# Reshaping a helical minibinder against a CopG family regulator

The starting design is a 64-residue minibinder, two helices joined by a loop, lying against a largely helical face of a CopG family transcriptional regulator from Acetobacteraceae.

Target sequence: MSEKRKLNHSLLVRLDDDLYGRITEQARQQDVTANSLVRRTMADTLSYPLPPNQTVKAFAPPKPEYIKELYRLRESTAELCGALVQYAIKSRQEGHVMAHEEAEKLIPDVHDAVRNLDRLRKKLEGK

Starting binder: MSRRRRRRRRRRRRLRRIAEEFLEKLAAVLEALERMDDDPDPSVIEALRRLFGRVGRFFRRLAQ

The binder's first helix lays L15, F22 and V29 along a target stretch running from Y87 past L80 to L70. Its second helix sets L48, L51, V55 and F58 against the target's L117, V110, L106 and L84.

All structures here are computed, and each change's effect is inferred from the modelled interface rather than measured. Each step is compared with the current lead, initially the starting design, and every substitution is in the binder.

## Step 1: R to H at position 8, I to K at 18, R to K at 49

Q: Give me a call on these substitutions: keep, cut or indifferent?

A: Keep; predicted binding improves greatly, and this becomes the current lead. In the first helix, H8 trades a hydrogen bond to the target's H96 for packing against both H96 and Y87. Where I18 simply rested on the target's acidic E79, K18 forms a salt bridge while still touching L80. K49, in the second helix, only grazes the target. Ring packing and charge pairing plausibly both help.

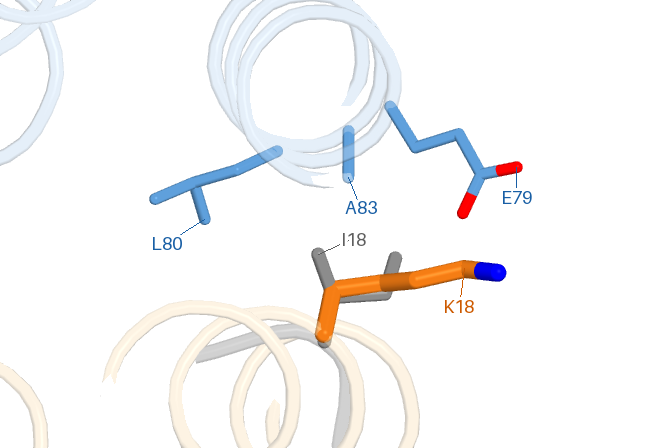
I to K at position 18 beside the target's E79, L80 and A83, with the old side chain gray, the new one orange and target residues blue. These views use one predicted model apiece and draw its polar contacts as dashes; the text goes by what most predictions agree on, which may be fewer bonds.

## Step 2: R to S at position 4, R to Q at 54, G to A at 56

Q: Is this variant an improvement or a regression against the current lead?

A: A predicted regression. S4 largely loses arginine's contact with the target's E94. Q54 hydrogen-bonds to the target's D109 but gives up the salt bridge and contacts with K105 and L106. Position 56 stays off the interface. The blame cannot be placed on one substitution.

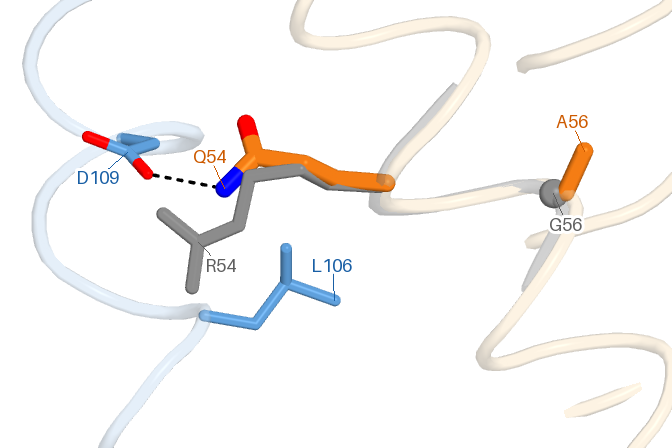
R to Q at position 54 and G to A at 56, with the target's L106 and D109.

## Step 3: F to Q at position 22, V to F at 29, V to M at 55

Q: Does binding survive these substitutions intact?

A: No, it is predicted to weaken sharply, and the binder shifts. F22 covers the target's L73, T77 and L80; polar Q22 hydrogen-bonds to T77 but leaves both leucines. F29 adds the target's Y66, while M55 swaps L80 for V110. Uncovering that hydrophobic patch is a likely cost.

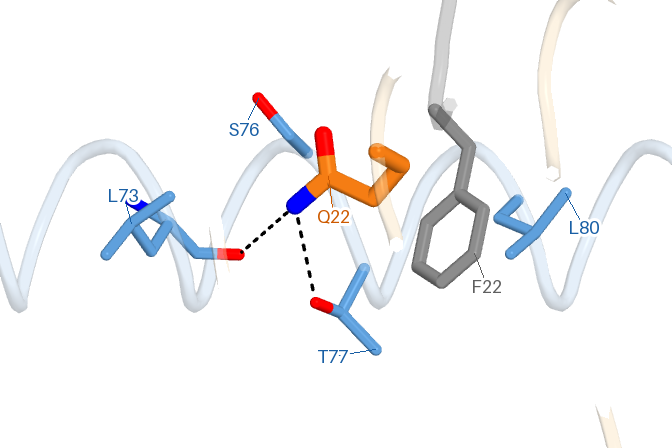
F to Q at position 22, with the target's L73, S76, T77 and L80.

## Step 4: K to E at position 25, L to M at 33, L to S at 51

Q: Will these let the binder engage the target more strongly?

A: No, far less strongly in the prediction, with a shifted pose. E25 brings negative charge near the target's E69. Small, polar S51 leaves the target's D109 and V110 for A113 and N116, while M33 adds L120. Repulsion and lost packing could both contribute.

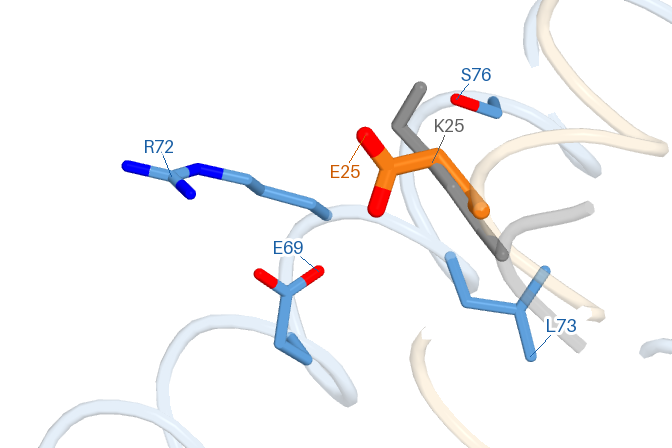
K to E at position 25, with the target's E69, R72, L73 and S76.

## Step 5: L to F at position 15, F to I at 22, L to M at 26

Q: Claim: this variant and the current lead bind about equally. True or false?

A: False; the variant is predicted to bind worse. F15 leaves the target's A83 and L84 for Q86 and K90. I22 loses the target's L73 and T77, which M26 now covers. The binder moves, suggesting that shape matters even among hydrophobic side chains.

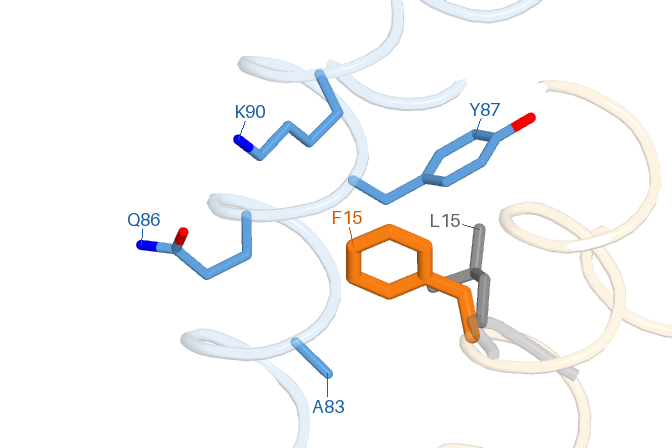
L to F at position 15, with the target's A83, Q86, Y87 and K90.

## Step 6: L to H at position 23, A to V at 28, F to I at 52

Q: Keep, cut or indifferent?

A: Cut; predicted binding worsens greatly. Positions 23 and 28 make no lasting target contact before or after, and I52 loses phenylalanine's packing on the target's L12. The binder's L51 and V55 also lose contacts, but this hardly explains so large a drop.

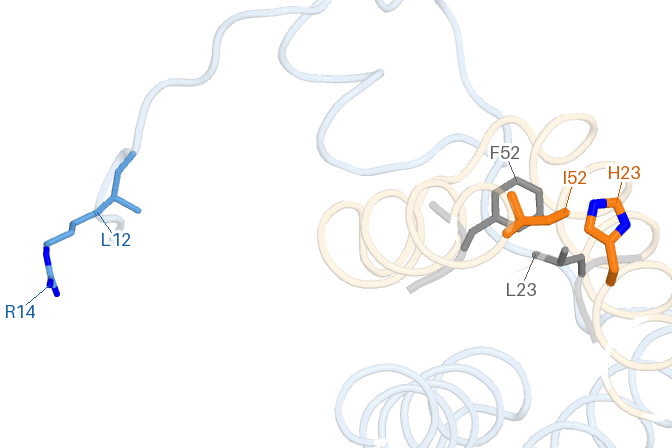
F to I at position 52 and L to H at 23, with the target's L12 and R14.

## Step 7: R to W at position 11, F to E at 22, L to F at 33

Q: For binding, is this an improvement or a regression?

A: A regression, the prediction says, and the pose moves. W11 gains packing on the target's Y87 and S91 but forfeits the E94 salt bridge. E22 abandons the target's leucines and sits near acidic E79, probably a poor match. F33 spreads onto the target's E69, L70 and L73 without rescuing the variant.

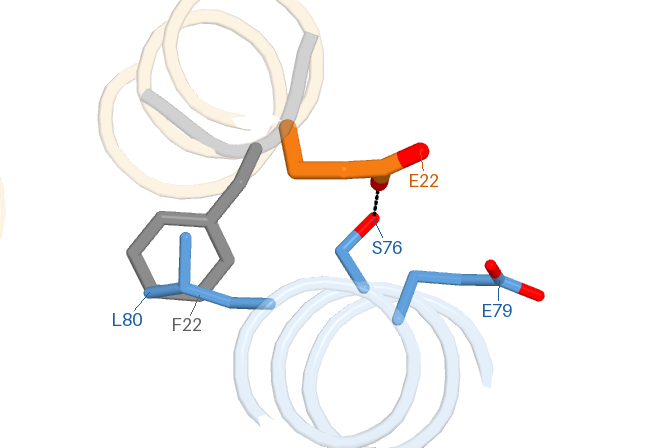
F to E at position 22, with the target's S76, E79 and L80.

## Step 8: R to K at position 12, A to T at 28, L to Y at 33

Q: Does binding come through intact?

A: Yes, predicted binding is about unchanged, and the current lead stays. K12 loses arginine's hydrogen bond to the target's Y87, T28 picks up E69, and Y33 only brushes Y66, where leucine packs. These contacts may be minor, or may offset one another.

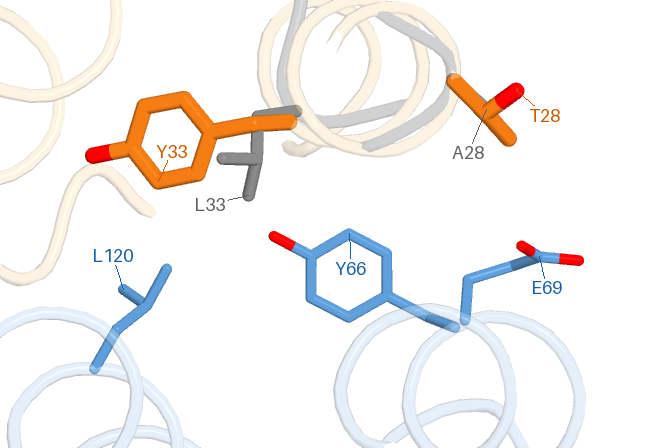
L to Y at position 33 and A to T at 28, with the target's Y66, E69 and L120.

## Step 9: R to Y at position 4, L to F at 33, R to E at 61

Q: Will this variant grip the target more strongly?

A: No, the predicted grip is much weaker. Y4 keeps contact with the target's E94, while F33 leaves Y66 for L120 and L124. Near the second helix's end, E61 puts an acid beside the target's E102, which arginine only skims. Repulsion is one plausible cause.

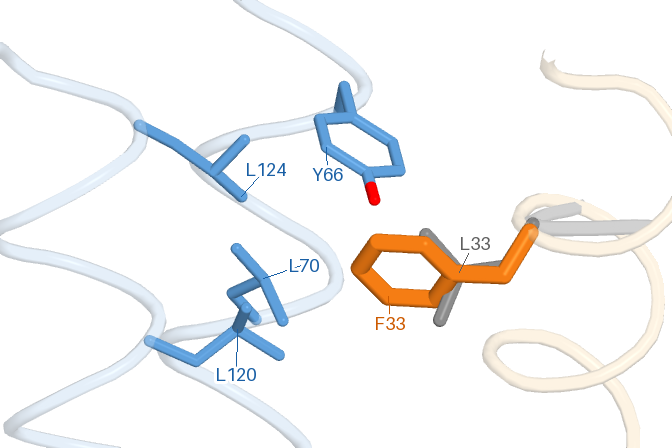
L to F at position 33, with the target's Y66, L70, L120 and L124.

## Step 10: E to Y at position 46, L to A at 51, R to S at 61

Q: Claim: this variant binds about as well as the current lead. True or false?

A: False; modelled binding is far worse, and the binder shifts. Y46 and S61 have no stable target partner. A51 is too short to maintain leucine's packing on the target's D109 and V110, echoing the serine in step 4.

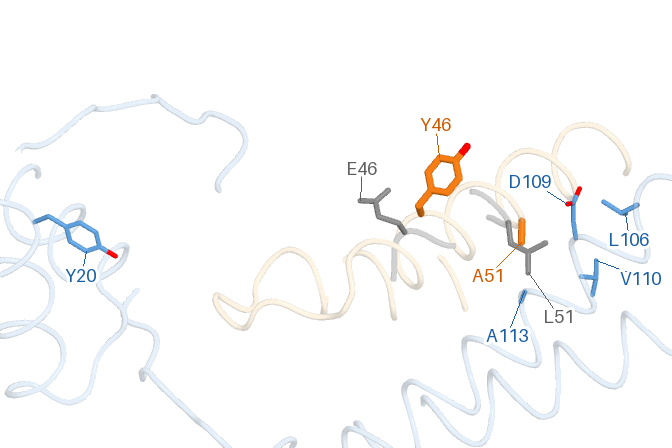
L to A at position 51 and E to Y at 46, with the target's Y20, L106, D109, V110 and A113.

## Step 11: H to F at position 8, E to D at 31, R to D at 60

Q: What is your call: keep, cut or indifferent?

A: Indifferent; predicted binding is flat, so the current lead stands. F8 extends its packing to the target's K90, S91 and E94. D60 replaces repulsion from the target's R14 with a salt bridge, and D31 grazes N35. The binder's R7 and R11 lose their bridges to the target's E94, perhaps cancelling those gains.

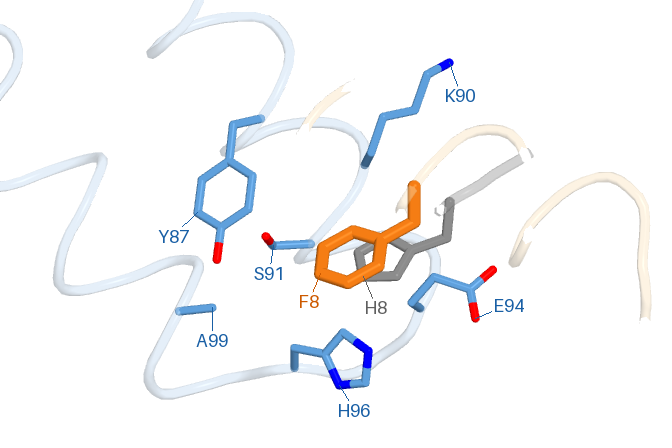
H to F at position 8, with the target's Y87, K90, S91, E94, H96 and A99.

## Step 12: H to R at position 8, K to I at 18, V to L at 44

Q: Improvement or regression against the current lead?

A: A large predicted regression. Restoring the original residues removes position 8's packing on the target's Y87 and position 18's bridge to E79. L44 exchanges the target's R119 for L120. This supports H8 and K18 as a pair, without separating them or clearing L44.

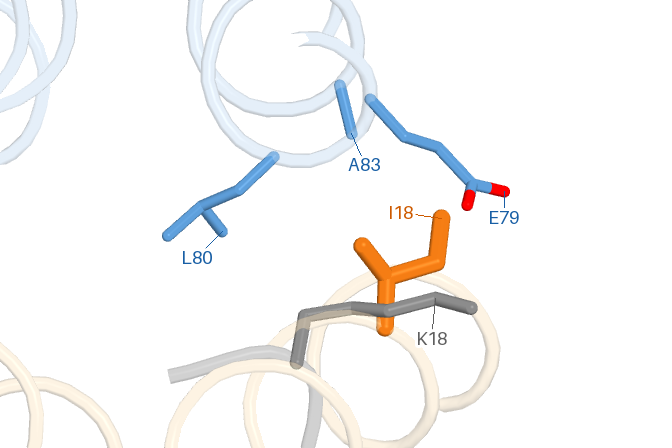
K to I at position 18, with the target's E79, L80 and A83.

## Step 13: E to P at position 21, L to N at 26, A to L at 32

Q: Does binding survive this trio intact?

A: No, it weakens greatly in the model. P21 removes an acid near the target's E79, but proline tends to disrupt helices. Polar N26 nearly loses the target's L73. These likely outweigh L32 reaching beyond the target's Y66 to P61 and E69.

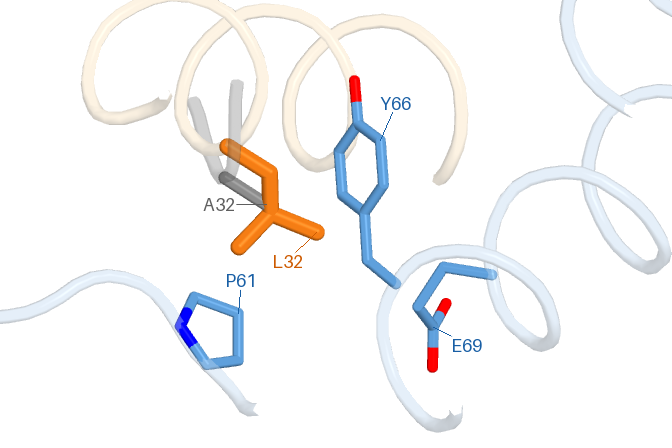
A to L at position 32, with the target's P61, Y66 and E69.

## Step 14: L to K at position 23, E to Y at 34, D to Y at 41

Q: Will these make the binder engage more strongly?

A: No, about as strongly by prediction, despite a shifted pose; the current lead remains. In the loop, Y41 trades salt bridges with the target's R119 and K123 for packing on L120, K123 and L124, apparently an even exchange. Y34 settles on the target's S10 and N35, and position 23 stays clear.

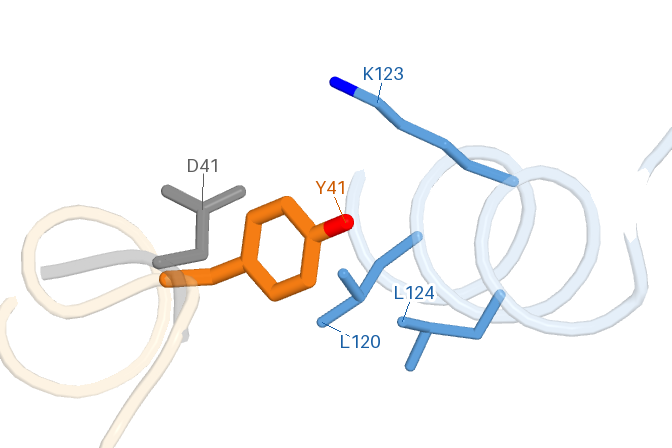
D to Y at position 41, with the target's L120, K123 and L124.

## Step 15: F to L at position 22, F to K at 58, R to H at 61

Q: Claim: this variant matches the current lead in binding. True or false?

A: False; it is predicted to bind far worse, in an altered pose. L22 no longer reaches the target's L80. K58 bridges to the target's D109 but leaves L84 and E102, and H61, like arginine, only skims E102. Removing both rings probably leaves too little hydrophobic cover.

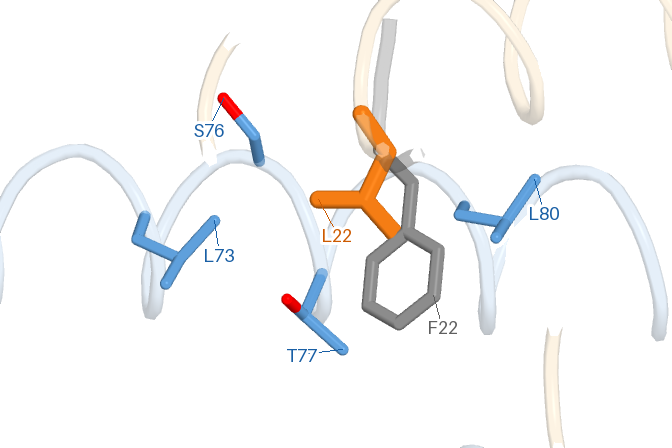
F to L at position 22, with the target's L73, S76, T77 and L80.

## Step 16: L to M at position 26, A to M at 32, L to E at 33

Q: Keep these, cut them, or indifferent?

A: Keep; predicted binding improves, with some repositioning, and this becomes the current lead. M26 retains the target's L73. Near the first helix's end, M32 reaches the target's P61, E65 and E69 as well as Y66. E33 keeps Y66 and adds a salt bridge and backbone hydrogen bond with the target's R5. Longer reach and complementary charge are plausible reasons, though neither is isolated.

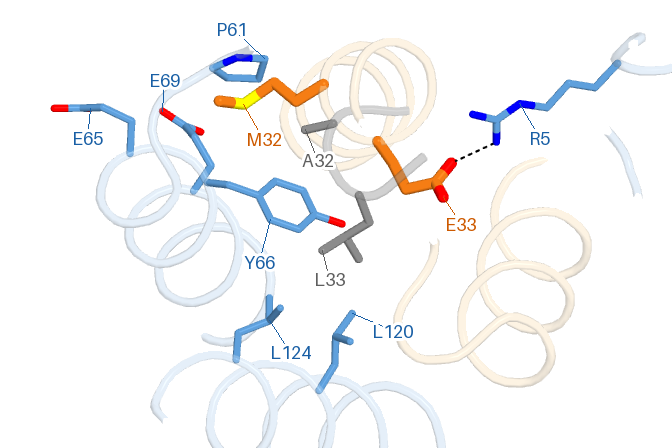
A to M at position 32 and L to E at 33, with the target's R5, P61, E65, Y66, E69, L120 and L124.

## Step 17: E to D at position 21, R to D at 54, F to L at 58

Q: Is this an improvement or a regression?

A: Neither; it is predicted to perform on par and is not carried forward. D21 gains a hydrogen bond to the target's S76, D54 turns the D109 salt bridge into a like-charge encounter, and L58 keeps L106 but loses L84. The contacts do not explain this tolerance, which cautions against blaming position 54 for step 2.

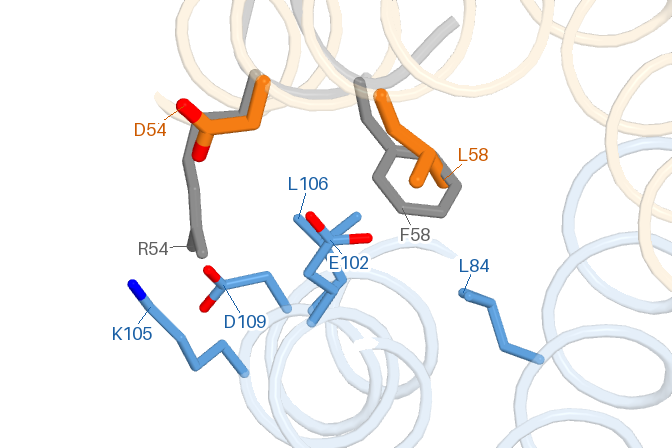
R to D at position 54 and F to L at 58, with the target's L84, E102, K105, L106 and D109.

## Step 18: E to T at position 21, V to N at 44, L to V at 51

Q: Does binding hold up intact?

A: No, it is predicted to weaken. T21 removes the acid near the target's E79, but N44 loses valine's packing on N116 and L120. V51 leaves the target's D109 and V110 for A113. Thinner packing along the second helix is the likely cost.

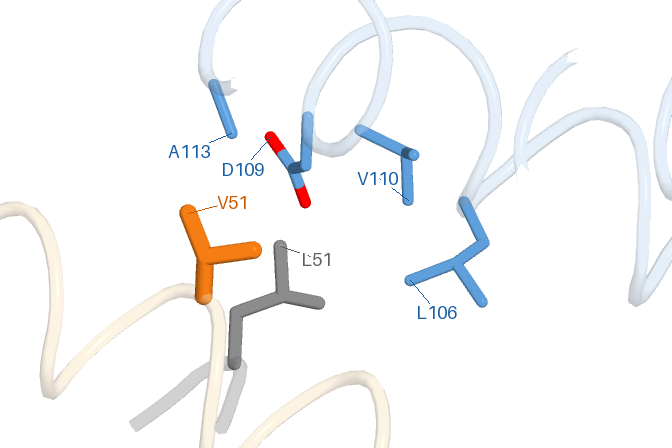
L to V at position 51, with the target's L106, D109, V110 and A113.

## What this target wants

The best design comes from step 16 and carries H8, K18, K49, M26, M32 and E33. Its modelled interface is confident, and it is predicted to bind far better than the start.

Final binder: MSRRRRRHRRRRRRLRRKAEEFLEKMAAVLEMEERMDDDPDPSVIEALKRLFGRVGRFFRRLAQ

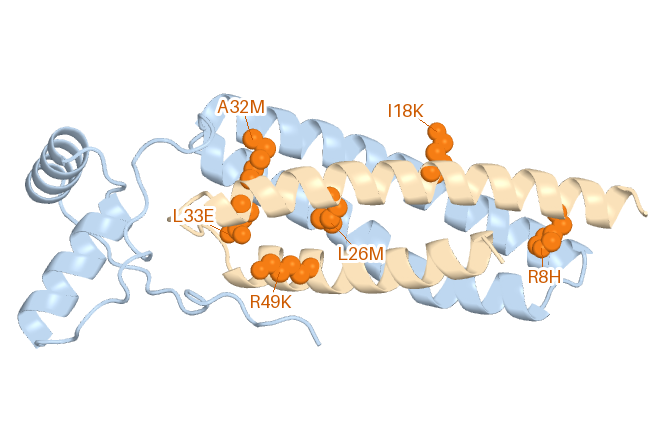
The final complex, with the target pale blue, the binder pale orange and side chains that differ from the start as orange spheres.

The predictions favor a well-fitted hydrophobic center: the binder's F22 over the target's L73, T77 and L80, and its L51 against D109 and V110. Every variant replacing either fares worse, though always alongside other substitutions. Nonpolar side chains at binder positions 15, 26, 29, 44, 48, 55 and 58 complete that surface.

Around it, the predictions favor a ring at binder position 8 by the target's Y87 and H96, lysine at 18 facing E79, and methionine at 32 with glutamate at 33 reaching P61 and R5. They argue against small or polar residues in the center, proline within the first helix, and acids at binder positions 22, 25 and 61, beside the target's glutamates.